Scientist: The target is a metallopeptidase family protein from Christensenellaceae bacterium.

Target sequence: MNIDCFVSTVENLCQKLPDKIFEGLNLGIGISEEIKLHPKTKKHKAPLYIFGEYRYGIHTGCGILLYYGSFINAYPGISEELLKKKIEETLKHELMHHLETQAGERKLAIADAMRLKGYCDT

Starting minibinder: NKKFRWVNFKGQDSEFWGDFFREQFDTKADRVRAEIVKDKDDEEELDEYEEIFESLIDELEEADDDEEIQELADELYDNLIKVIQLWLSLRQ

This is the structural model for those sequences.
Amino acid sequence: MNIDCFVSTVENLCQKLPDKIFEGLNLGIGISEEIKLHPKTKKHKAPLYIFGEYRYGIHTGCGILLYYGSFINAYPGISEELLKKKIEETLKHELMHHLETQAGERKLAIADAMRLKGYCDT
Amino acid sequence: NKKFRWVNFKGQDSEFWGDFFREQFDTKADRVRAEIVKDKDDEEELDEYEEIFESLIDELEEADDDEEIQELADELYDNLIKVIQLWLSLRQ
């Protein structure tokens, strides 16, 4: 699978997801040609690939990064069908982190509003 | 030297939204059940979210109108967020 097909696969998967799940994902979804290795790879005989990353910064925002190079190198000889399933699993995992981040931010905002309400009781 | 590509996710297709909400809700509900410390109030809260989920998913499966579909998806999303917030509260 070439990079153009990988990008199209991710775009097609995103088109099937509820539009609200992308709310607050202001840094978007990026695909890097890089092979990303876990720092502990130095201690292993085989590479420990990183396939995806959810990035969250209070001041920078939320984004997802997928490592095309890691997918291609981790699954030699895999069918295109099975590779698409691996891509889908990784994307959904990173979006799960985004849902958790959004739920945590809403929880904090509700708590702050309730505290302000308590202080303003007269 | 490394190339970088941005994903375009415009043109959302609502056909598979029910499948997505089912998968996510079941996953989060299972996490809540694994974390429950036998508090009946937490179990009743999850049961309420499950009732709301099943009602909304049934309506979504029968909806034909884009505006109705969008409203149901928004309600399913809000209900899912409540289940996730319950799970986060139990981890403390």

Colleague: Every structure and every effect on binding here is a computer prediction, not a measurement.

Scientist: What does K28->Q do? That lysine in the binder's first helix forms a salt bridge with target E100.

Colleague: The variant ranks far better and becomes the current lead. Q28 gives up the bridge and only grazes target M96, so the contacts don't explain the gain. Binder R31 also pairs with E100, which may make the lysine dispensable.

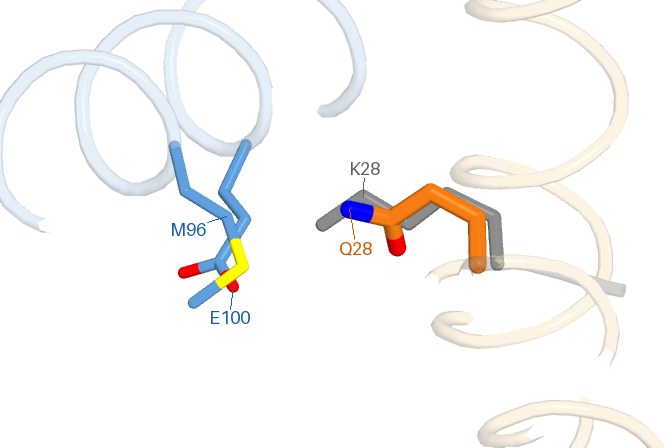
K28->Q near target M96 and E100, with the old side chain gray, the new one orange and target residues blue. The close-ups each come from a single predicted structure, whose polar contacts are dashed; the text follows the consensus of the predictions, so the two can differ.

Scientist: And W6->A, in the binder's first strand? The tryptophan lies against target I29 and G30.

Colleague: That ranks far worse. Alanine makes no lasting contact, and binder K3, F4 and F9 each lose one too. The large ring probably helps seat this whole stretch along the target's strand.

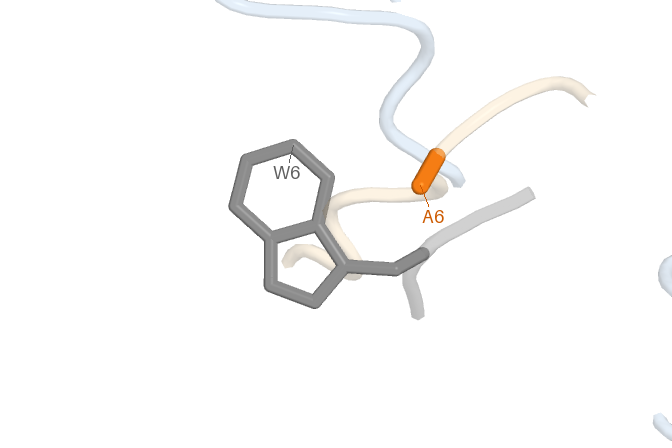
W6->A, with the old binder laid onto the new pose and no target residue close enough to draw.

Scientist: Take G11->P, F16->Y and L88->Q together. The loop glycine brushes target C14, Q15, L17, P18, D19 and F22. F16 in the first helix rests on target K16, and L88 in the third on target A103.

Colleague: This variant ranks better, so all three join Q28 in the current lead. P11 settles against target D19 and F22, Y16 stays on K16, and Q88 hydrogen-bonds to the backbone of E100. Proline may stiffen the loop, but no single mutation can take the credit.

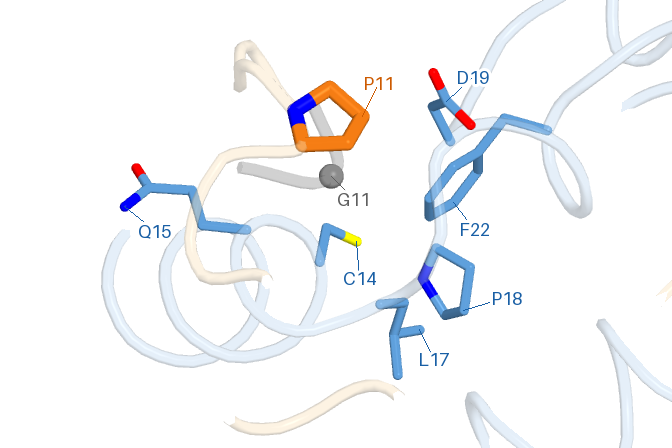
G11->P beside target C14, Q15, L17, P18, D19 and F22.

Scientist: What about R5->H? This strand arginine touches target I3 and V7, forms a salt bridge with D4 and shares a backbone hydrogen bond with I31.

Colleague: It ranks about the same, and the current lead stays. Histidine keeps the I3, V7 and I31 contacts and trades the bridge for a hydrogen bond to target E33. One polar contact seems able to replace the other.

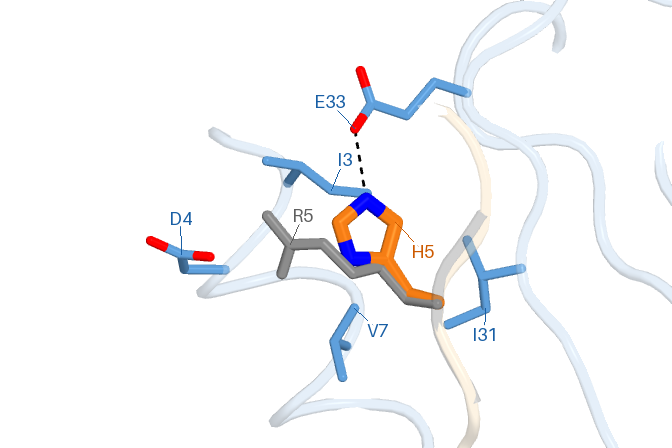
R5->H with target I3, D4, V7, I31 and E33.

Scientist: Suppose that arginine changes by R5->W, along with F20->V and Q85->S. In the helices, F20 covers target L17, P18 and I21, while Q85 touches target A103 and hydrogen-bonds to its backbone.

Colleague: The combination ranks worse. W5 lies against target I3, V7, I31 and E33 but lacks the salt bridge. V20 no longer reaches I21, and S85 loses its hydrogen bond. The shorter side chains may leave gaps, though the effects can't be separated.

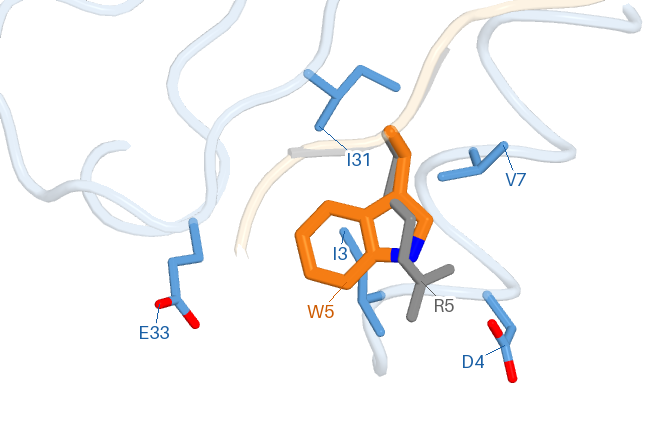
R5->W with target I3, D4, V7, I31 and E33.

Scientist: How about Y16->E, T27->W and Y77->Q? Y16 rests on target K16, T27 in the same helix skims target M96, and Y77 in the third helix contacts target K20, I21 and L99.

Colleague: Far worse is how that ranks, despite new contacts. E16 forms a salt bridge with K16, W27 leans on M96, and Q77 hydrogen-bonds to target Q102 and the backbone of K20 and I21. But the L99 contact goes, as does binder W87's with target E100. Polar bonds may be poor compensation for two aromatic rings, or W27 may be too bulky.

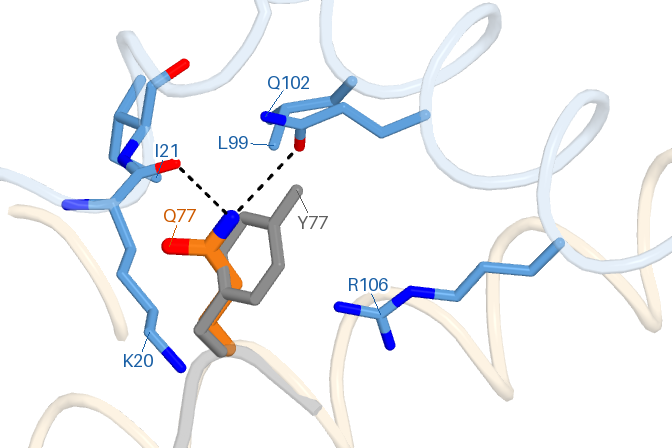
Y77->Q among target K20, I21, L99, Q102 and R106.

Scientist: D74 in the binder's third helix sits close to target D19, another negative charge. What happens with D74->Q?

Colleague: It ranks worse. Glutamine removes the like-charge pairing and both touches and hydrogen-bonds to target K20. Those changes look favorable, so the contacts don't account for the result.

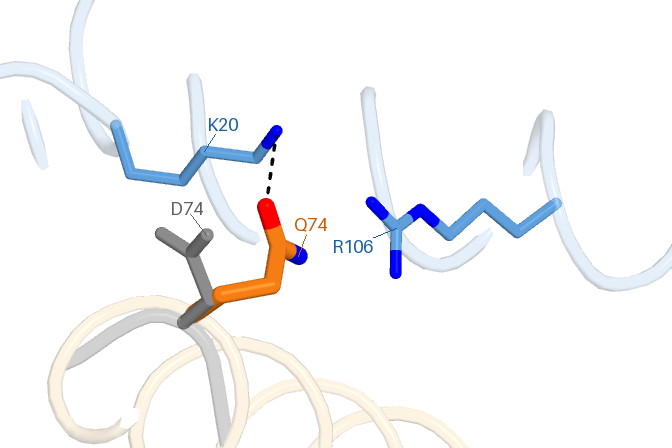
D74->Q near target K20 and R106.

Scientist: And K3->P, Y16->F and L80->M? The loop lysine lies against target E33 and shares a backbone hydrogen bond with it. Y16 contacts target K16, and L80 in the third helix hardly reaches target L99.

Colleague: Together they rank far worse. P3 retains only the backbone bond, F16 has no consistent partner, and M80 now meets L99. Binder F20 also loses target P18, and binder Q70 its hydrogen bond to target D19. Those scattered losses may outweigh the methionine's contact, but which mutation causes them is unclear.

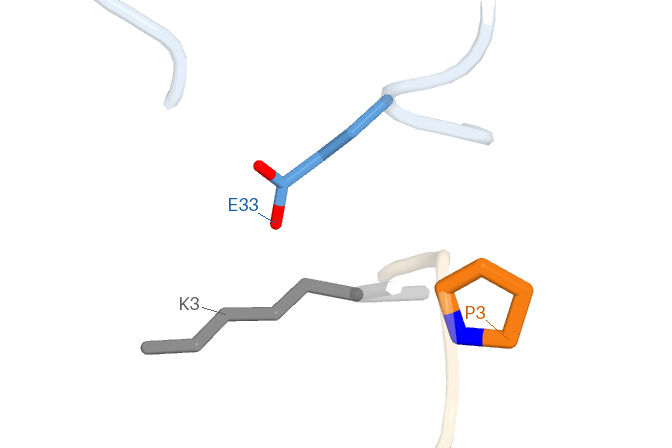
K3->P beside target E33.

Scientist: What does F21->E do by itself? That phenylalanine in the first helix sits on target P18.

Colleague: The variant ranks far worse. Glutamate makes only glancing contact with target P18 and I21, and binder F20 loses P18 as well. Aromatic rings stack well on proline, whereas a charge is probably costly on this nonpolar patch.

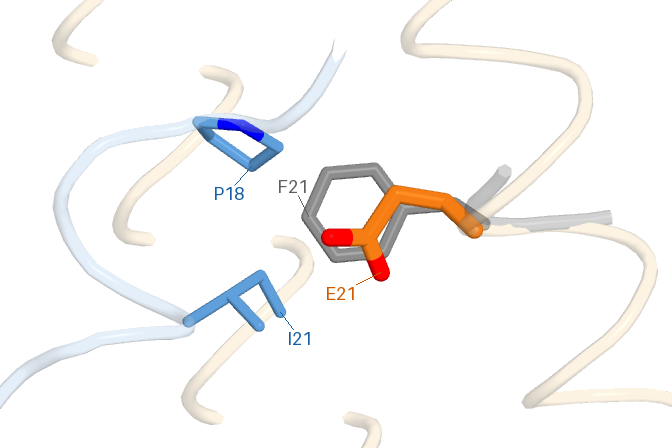
F21->E near target P18 and I21.

Scientist: Consider F4->L, D13->I and E23->D. F4 on the strand touches target G30, I31 and L65. D13 in the loop contacts target Q15 and K16, with a backbone hydrogen bond to Q15. E23 in the first helix forms a salt bridge with target K92.

Colleague: The ranking is essentially unchanged, so none is kept. L4 contacts target S32 and L65, I13 has no stable partner, and D23 scarcely reaches K92. Binder K3 loses its backbone bond to target E33, while binder Q12 adds contacts with Q15. These positions may be tolerant, or gains may offset losses.

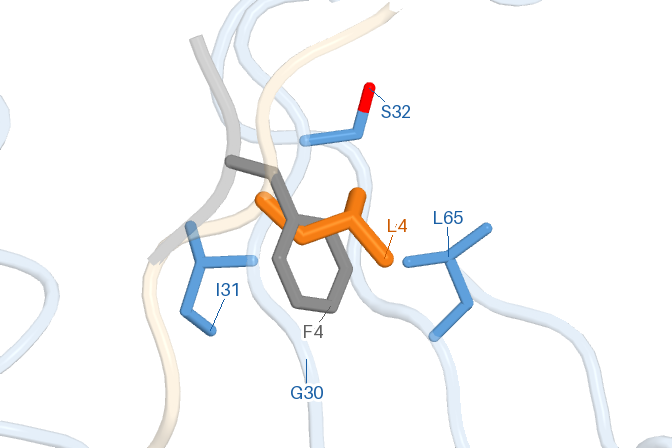
F4->L with target G30, I31, S32 and L65.

Scientist: What of R5->I, F20->V and R31->K? R5 contacts target I3, D4, V7 and I31, F20 covers target L17, P18 and I21, and R31 in the first helix pairs with target E100.

Colleague: That set ranks far worse, and the binder shifts. I5 moves to target V7, V10, E11 and I31, and its backbone now bonds to I29, while binder K3 takes over the bond to I31. V20 again misses I21, and K31 keeps the salt bridge. The strand appears to slip by two residues, a plausible cost that can't be pinned on one mutation.

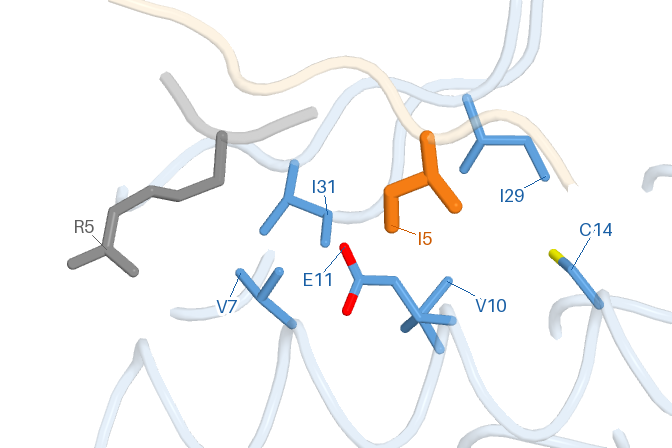
R5->I with target V7, V10, E11, C14, I29 and I31, the old binder laid onto the new pose.

Scientist: And P11->M? The loop proline nestles against target D19 and F22.

Colleague: It ranks far worse. Methionine loses both contacts and just brushes target Q15. Since the glycine once here also stayed near D19 and F22, the loop probably needs a compact residue that suits its bend.

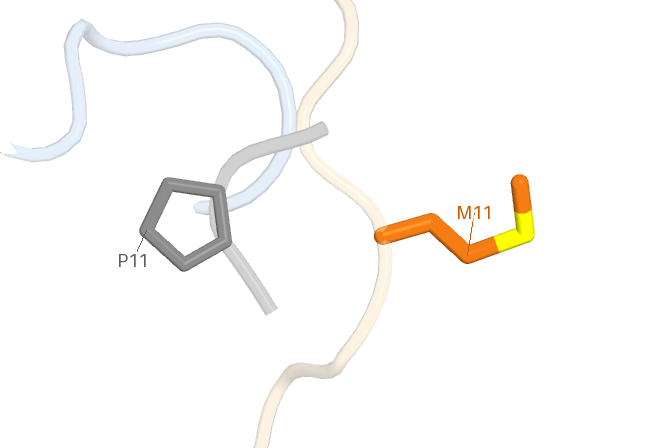
P11->M, with the old binder laid onto the new pose and no target residue close enough to draw.

Scientist: How does K3->Y fare? The lysine has its backbone bond and close contact with target E33.

Colleague: This one ranks worse. Tyrosine leaves E33 and only skims target I29, G30 and I31. Lysine may suit this acidic edge better. The lost backbone bond alone is a weak explanation, since the variant with L4 loses it without penalty.

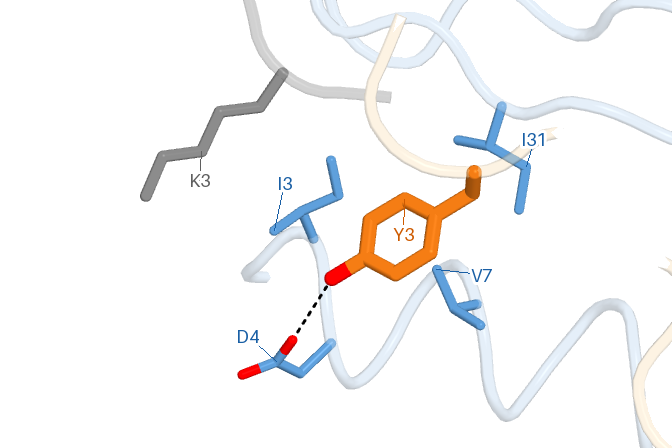
K3->Y with target I3, D4, V7 and I31, the old binder laid onto the new pose.

Scientist: What about E23->D, L80->I and I84->K? E23 pairs with target K92. In the third helix, L80 lightly touches target L99, and I84 sits against target L99, E100 and A103.

Colleague: The variant ranks far worse, with no reliable placement of the binder, so new contacts can't be read. D23 was tolerated in another combination, which points tentatively to the third-helix mutations.

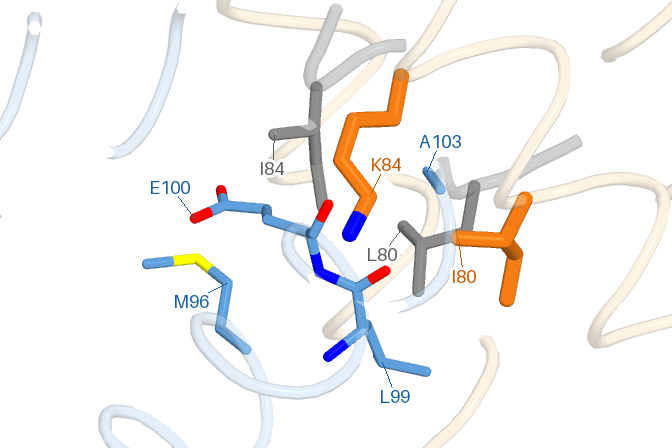
I84->K and L80->I near target M96, L99, E100 and A103.

Scientist: Take W6->I, R31->Y and Y77->K. W6 touches target I29, R31 has its salt bridge to target E100, and Y77 contacts target K20, I21 and L99.

Colleague: These rank far worse too, and the binding position is uncertain. Two aromatic contacts and a charge pair are altered at once, and lysine may be unwelcome beside target K20. Any of these could be responsible.

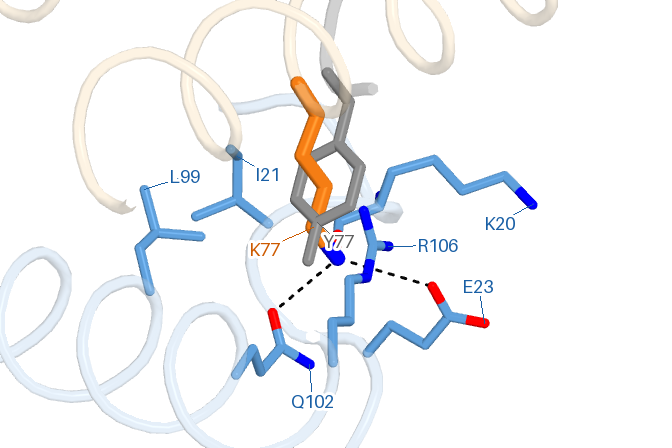
Y77->K among target K20, I21, E23, L99, Q102 and R106.

Scientist: And I84->K alone, where isoleucine meets target L99, E100 and A103?

Colleague: It ranks far worse, again without a trustworthy binding position. This mutation is therefore enough to reproduce the drop seen when it came with D23 and I80. Although target E100 is nearby, burying a charge against L99 and A103 likely costs too much.

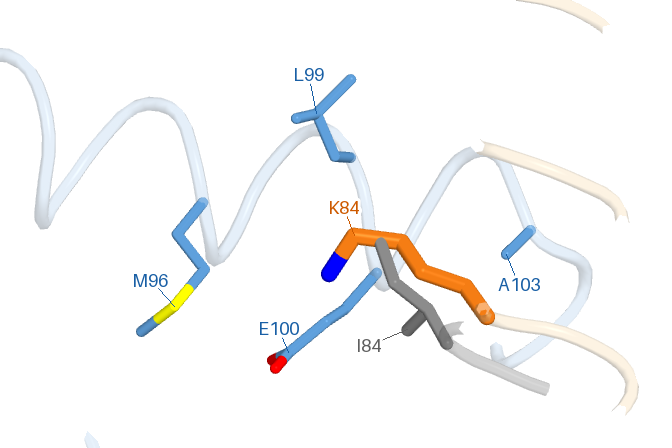
I84->K near target M96, L99, E100 and A103.

Scientist: Which design is best overall?

Colleague: The one carrying K28->Q, G11->P, F16->Y and L88->Q. It ranks far better than the start, and its interface is predicted with confidence.

Final sequence: NKKFRWVNFKPQDSEYWGDFFREQFDTQADRVRAEIVKDKDDEEELDEYEEIFESLIDELEEADDDEEIQELADELYDNLIKVIQLWQSLRQ

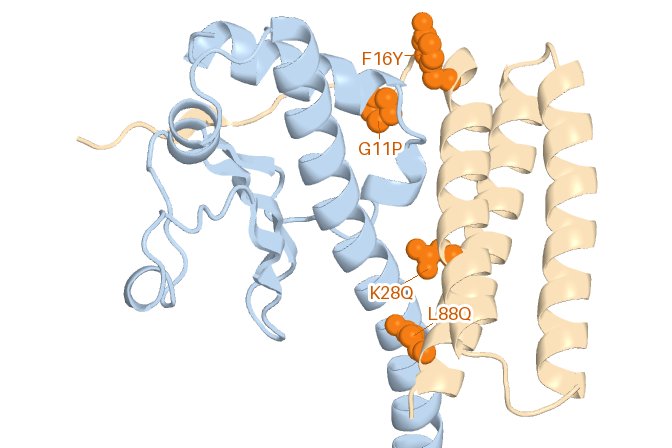
The final complex, with the target pale blue, the binder pale orange and side chains that differ from the start as orange spheres.

Scientist: So what does this target want from a binder?

Colleague: The predictions favor a strand held in register along target I29 to E33, with tryptophan at binder position 6, lysine at 3, and arginine or histidine at 5. The following loop does well with proline at 11, against target D19 and F22.

On the helices, they favor aromatic F21 on target P18 and nonpolar I84 against target L99 and A103. Binder F20 and Y77, both on target I21, also look worth keeping, though neither was changed alone. Glutamine is preferred to lysine at binder position 28, and aspartate to glutamine at 74.

They argue against charges at binder positions 21 and 84, alanine at 6, methionine at 11 and tyrosine at 3. An added salt bridge or hydrogen bond is no guarantee of better predicted binding, especially when nonpolar contact is lost with it.